Interviewer: We start with a 79-residue minibinder against a metallo-beta-lactamase domain-containing protein from Desulfobacula sp.

The target: MGSGTCVPSLKRNSCSALVRGKSSHILLDAGPGTMGQLLKLGIQLDYTKVYHKPESLAYRLTDKAGFSVVYSGDTDFCEPLIDLSRKTDILICESAFPDGKKVSGHLTPSIAGEIAAKARVRKLVLTHFYPVCDDFDIKAQCRNTFTGPLVLAEDLLNL

The starting binder: SMVNFIKKNLKVMAYMAKQLPKLSKKQKKHYKQMAKNLVKMITILAKALVASKKARKKLLKQVKKAAKKYKKAYKKAVA

Predicted starting complex, target first:
């Protein structure tokens, strides 16, 4: 897919190139040596397999100033996510189902908060809420395990 | 959304790494410019997720500027 590289759009719609060809999504392979190739481009991108599907990855991106962001993707609780997230400036973590309604392969707000606390992340952003989450105080549930700065990304969907 | 933008562009980075060994020296130059601006777009957007409304507006302007530079480098890389 050399010609299908995503060209981001800052409007409410997602990437312009992907919008036109969204039915032809490509699963990106993170094969051996990929991190080394990214470093040759000046990119520090670390990643690990997480507890979801075989192709599911979490990512840690670090800029030249040392600012770091982790994106969990879809995952259940797993130590590799905690290890990858250690002391990151921002963890963007799925919180798909409320406490008490956990689904295997996904997190709840208190479990996402536990991951963030164990990794000692500086700021936590929760995302990927399934509709049942609307019936619960997601922030309060996450506060049971995480006391740092906390943002719910769904509050930002209409920006 | 800003989160979906970050997700998609992290995948673009993985794709760029897969292509890098196949690129000419000239194409690698343009890929380095693409990478620089892609990193800016993602990290500044992550900062915007947690920023105040006032600070977010300024950060989004910086993302837009990085996006223009990415598009310019992309066009040169595929020419």
């Amino acid at each position: 897919m050399g010609s299908g590289t995503c060209v981001p759009s800052l409007k409410r719609n997602s990437c312009s190139a992907l919008v036109r060809g969204k039915s032809s999504h490509i699963l990106l392979d993170a094969g051996p040596g990929t991190m080394g190739q990214l470093l040759k481009l000046g990119i520090q991108l670390d990643y690990t397999k997480v507890y979801h599907k075989p192709e599911s990855l979490a990512y840690r991106l670090t800029d030249k100033a040392g600012f770091s962001v982790v994106y969990s993707g879809d995952t259940d609780f797993c130590e590799p996510l905690i290890d990858l997230s250690r002391k990151t400036d921002i963890l963007i973590c799925e919180s798909a189902f409320p406490d008490g309604k956990k689904v295997s392969g996904h997190l709840t707000p208190s479990i996402a908060g536990e991951i963030a606390a164990k990794a000692r992340v500086r700021k936590l952003v929760l995302t990927h809420f399934y509709p049942v989450c609307d019936d619960f105080d997601i922030k309060a549930q996450c506060r049971n395990t995480f006391t740092g700065p906390l943002v719910l990304a769904e509050d930002l969907l209409n920006l | 959304s800003m989160v979906n933008f970050i997700k998609k562009n992290l995948k673009v980075m993985a794709y760029m790494a897969k292509q890098l060994p196949k690129l000419s020296k000239k194409q690698k130059k343009h890929y380095k410019q693409m990478a620089k601006n892609l990193v800016k777009m993602i990290t500044i957007l992550a900062k915007a997720l947690v920023a105040s409304k006032k600070a977010r507006k300024k950060l989004l302007k910086q993302v837009k500027k990085a996006a223009k530079k990415y598009k310019k480098a992309y066009k040169k890389a595929v020419a």

How does it sit?

Designer: It has three helices. The first two cover a largely hydrophobic target surface, including helical L38 and L41 and strand residues Y59, L61, V69, Y71 and I92. The third reaches the target's N-terminal loop. All structures and binding effects here are predictions; none of these binders has been made or tested.

Interviewer: What does the binder mutant Y15→F + V50→K + R56→Y do?

Designer: It brings a large predicted loss of affinity and a different pose. In helix 1, Y15 hydrogen-bonds to the backbone of target G2, while F15, lacking the hydroxyl, meets target Q37 and L41. In helix 2, lysine gives up V50's contacts with target I90, K123 and V151, perhaps because charge suits that patch poorly. Position 56 loses a faint touch on target L156. No single mutation can be blamed.

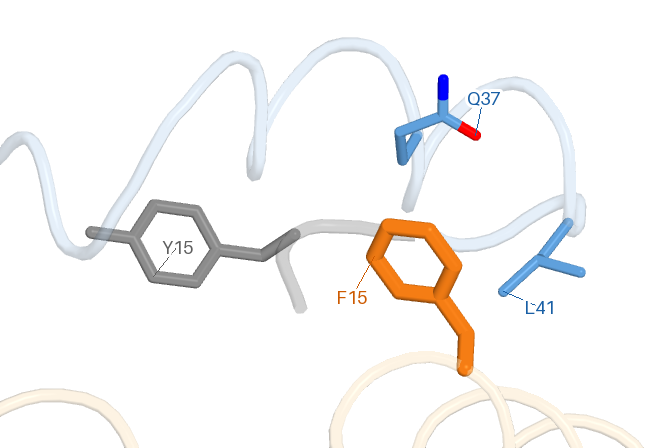
Y15→F near target Q37 and L41, with the old side chain gray, the new one orange and target residues blue. Only one of the repeated predictions is pictured each time, with dashes for its possible hydrogen bonds; the discussion ignores those that don't recur across predictions.

Interviewer: And M41→Y, in the binder's helix 2?

Designer: That is expected to reduce affinity sharply. Neither side chain holds a steady target contact, but the pose shifts, separating binder M13 from target L61 and binder L49 from target I92, while other contacts form. The ring may disturb the binder's own packing.

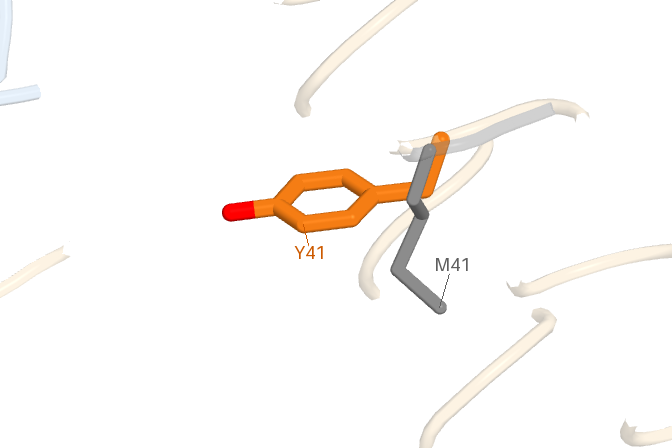
M41→Y, with no target residue near enough to draw.

Interviewer: What about L10→E in helix 1?

Designer: A large predicted loss. Leucine lies against target Y59 and Y71, whereas the glutamate mutant cannot be placed reliably. Burying a carboxylate among those rings would probably be costly.

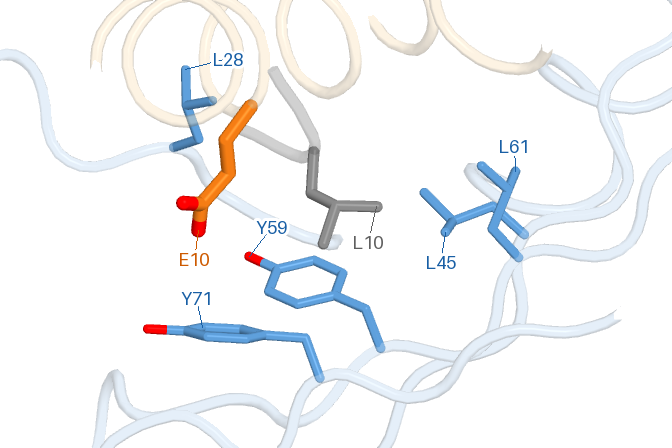
L10→E beside target Y59, L61 and Y71.

Interviewer: How does A35→I in helix 2 fare?

Designer: It is expected to enhance affinity, and becomes the running best. Alanine touches target L41 and I43; isoleucine keeps only L41. As the pose shifts, binder M13 leaves target I43 and binder L20 leaves target L41. More hydrophobic bulk may fit better here, though the contacts alone don't explain the gain.

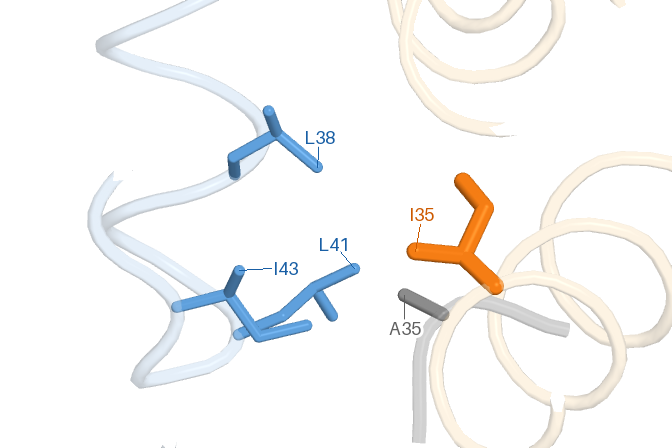
A35→I among target L38, L41 and I43.

Interviewer: Building on that, L10→F + K11→M + K32→R?

Designer: Predicted affinity is about the same, so the running best stays. Binder L10 now rests on target L61, and phenylalanine extends to L45 and Y59. Position 11 still meets target S23, and position 32 target L41. Binder K18 loses its salt bridge to target D29, which might offset the wider packing.

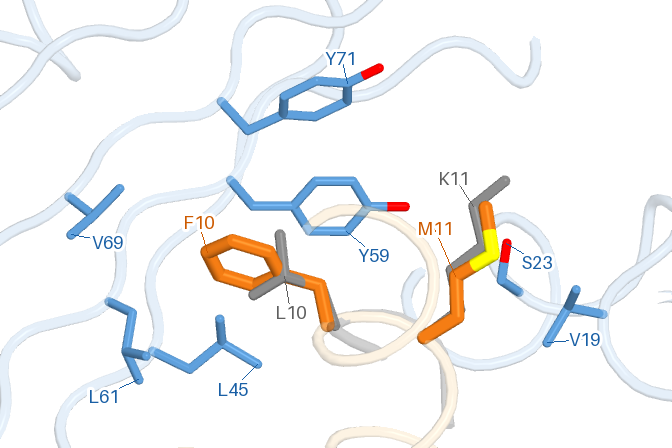
L10→F + K11→M near target S23, L45, Y59 and L61.

Interviewer: And K32→L alone, in helix 2?

Designer: No appreciable change is predicted, and it isn't kept. Leucine retains lysine's contact with target L41 and adds Q37, but in the shifted pose binder K18 again loses its salt bridge. Position 32 seems not to need a positive charge.

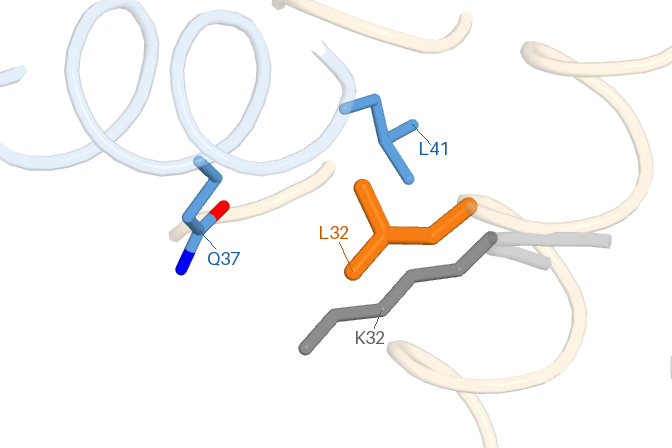
K32→L beside target Q37 and L41.

Interviewer: What happens with L10→K?

Designer: Affinity is expected to fall steeply. Leucine's contact with target L61 gives way to an uncertain pose. Together with the glutamate mutant, this suggests the site rejects charge of either sign.

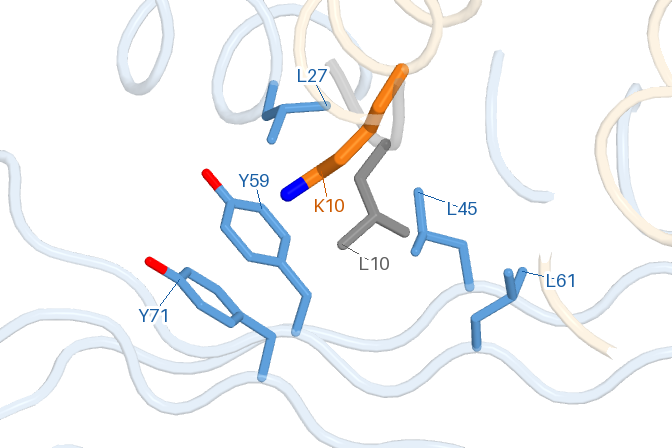
L10→K among target L45, Y59, L61 and Y71.

Interviewer: And Y70→M, in the binder's helix 3?

Designer: That is a predicted loss. Tyrosine lies against target loop residue C15; methionine finds no lasting contact, and the pose shifts. A flexible chain may support this loop less well than a flat ring.

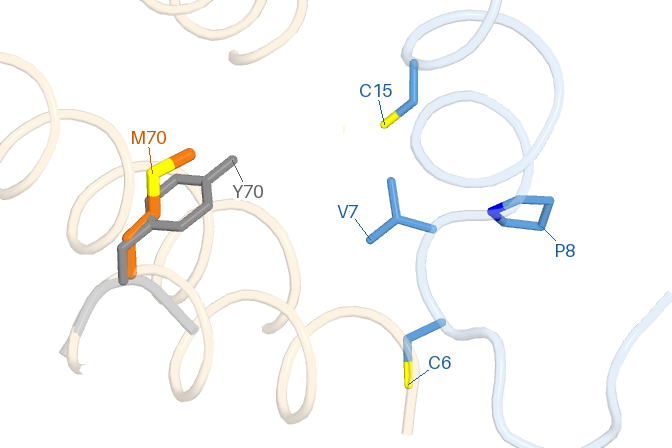
Y70→M near target C6, V7, P8 and C15.

Interviewer: What comes of K18→H + I42→W + V50→Q?

Designer: A large predicted loss, with no dependable pose. The mutations remove helix 1's salt bridge to target D29, add bulk where helix 2 meets target L61, and put a polar amide by target I90 and V151. Any of these could be responsible.

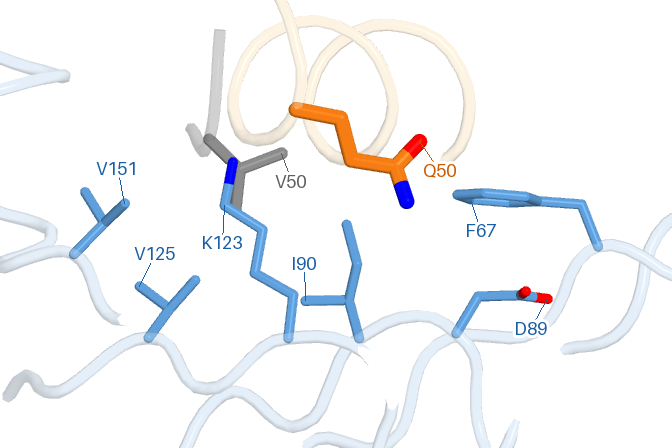
V50→Q near target I90, K123 and V151.

Interviewer: How about V12→M + K18→S + K47→M?

Designer: This mutant is expected to reduce affinity greatly. The pose shifts, and position 12 in helix 1 moves from target C15 to L18. Serine cannot replace the salt bridge and only grazes target I26 and T34, while position 47 in helix 2 stays on target F67. Other mutants lose that bridge without a predicted penalty, so it may not be the whole explanation.

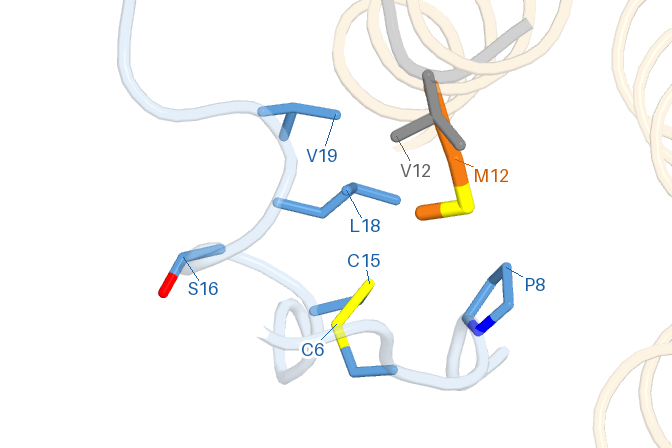
V12→M near target C15 and L18.

Interviewer: And K32→G + M34→I + A46→I, all in helix 2?

Designer: The predicted loss is large, and the binder's placement becomes uncertain. Beforehand, K32 touches target L41, A46 touches target V69, and M34 has no steady partner. Glycine could weaken the helix, or isoleucine could crowd V69, but these effects can't be separated.

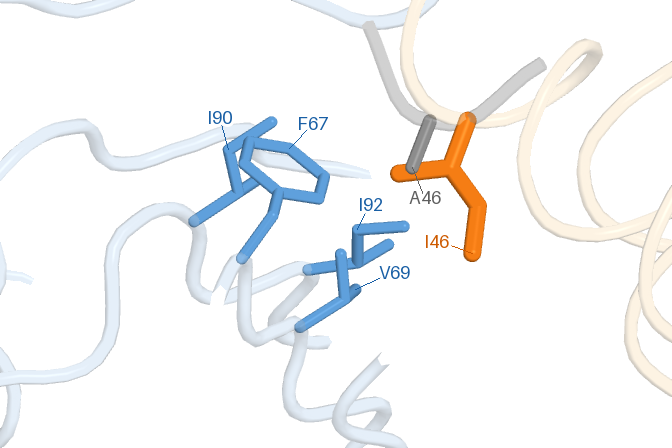
A46→I near target V69, I90 and I92.

Interviewer: What does Y70→F do?

Designer: Predicted affinity is essentially unchanged, so tyrosine stays. The ring moves from target C15 to V7 as the pose shifts. Set beside methionine, this suggests the ring matters more than the hydroxyl.

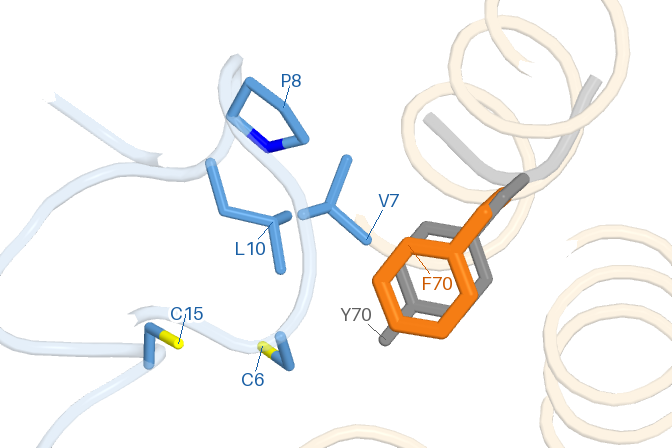
Y70→F near target V7 and C15.

Interviewer: And L10→F + K32→E + K64→R?

Designer: That gives a predicted gain, and all three mutations join A35→I in the running best. Where leucine touches target L61, phenylalanine also reaches L45, Y59 and Y71. E32 stays on target L41, and R64 in helix 3 newly brushes target N158 and L159. The pose shifts and binder K18's salt bridge goes. Filling the hydrophobic site plausibly helps, but F10 also appears in a neutral mutant, so credit belongs to the combination.

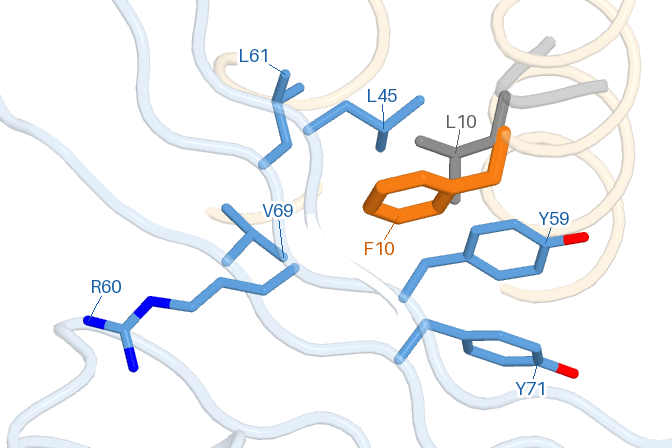
L10→F among target L45, Y59, L61 and Y71.

Interviewer: From there, Y15→F + V39→P + L60→F?

Designer: Affinity is expected to drop heavily. Binder Y15 now lies against target V7, L18 and I26, all of which F15 loses in a shifted pose. P39 keeps target I43 and L61 but loses D63, and proline may distort helix 2. F60 in helix 3 gains target M1 and L159, evidently without compensating.

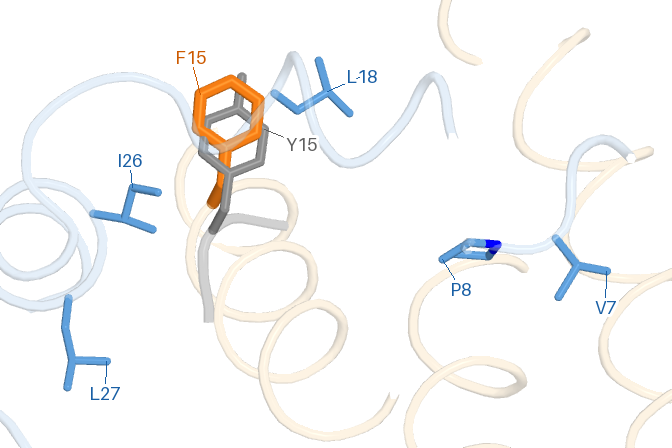
Y15→F near target V7, L18 and I26.

Interviewer: What about M2→A + A46→F + L60→Y?

Designer: A large predicted loss. Position 2 trades target L157 for L159, which Y60 also reaches. F46 spreads from target V69 to V70, I90 and I92, but the pose shifts and binder V3 and I6 both lose I92. The ring may displace helix 1 there, although it isn't tested alone.

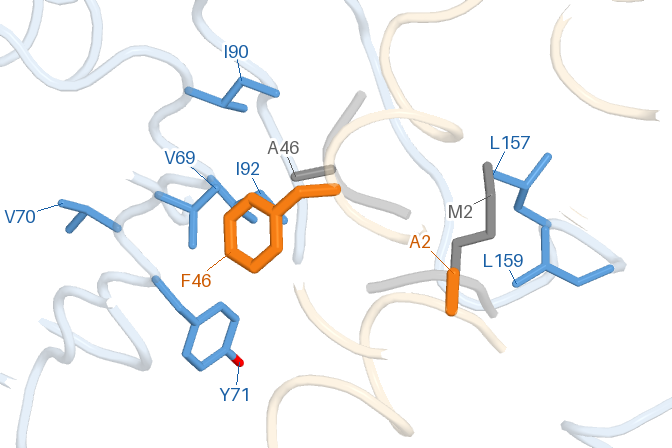
A46→F + M2→A near target V69, I92, L157 and L159.

Interviewer: And F10→I + L20→Y + A46→M?

Designer: It is expected to reduce affinity markedly, and no pose is reliable. The mutations remove the ring nestled among target L45, Y59, L61 and Y71, and enlarge the side chains facing target Q37 and V69. Crowding at binder position 46 is again possible but unproven.

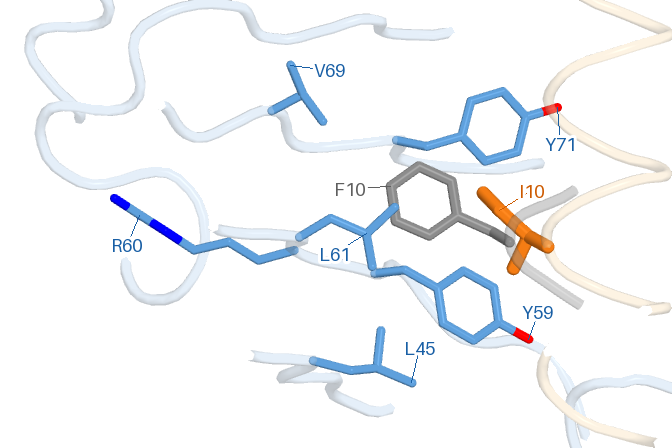
F10→I among target L45, Y59, L61 and Y71.

Interviewer: Which design comes out best?

Designer: The one carrying L10→F + K32→E + A35→I + K64→R, with a large predicted gain over the start and a confidently modelled interface.

Its sequence: SMVNFIKKNFKVMAYMAKQLPKLSKKQKKHYEQMIKNLVKMITILAKALVASKKARKKLLKQVRKAAKKYKKAYKKAVA

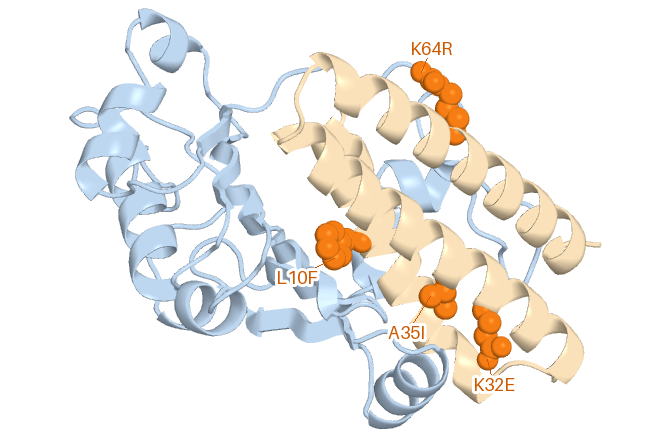
The final complex, with the target pale blue, the binder pale orange and the changed side chains as orange spheres.

Interviewer: So what does this target want from a binder?

Designer: The predictions favor hydrophobic side chains sized to their sites. Binder position 10 suits phenylalanine or leucine against target Y59, L61 and Y71, and neither charge. Position 35 prefers isoleucine to alanine near target L38 and L41, and position 70 favors an aromatic ring at the N-terminal loop. Position 32 accepts varied side chains.

With less certainty, since they change only in combinations, the predictions favor keeping binder Y15, V39 and I42, a small residue at 46, and valine at 50 against target I90 and V151. Avoid proline or glycine in helix 2, and tyrosine at binder position 41, even though it makes no steady target contact.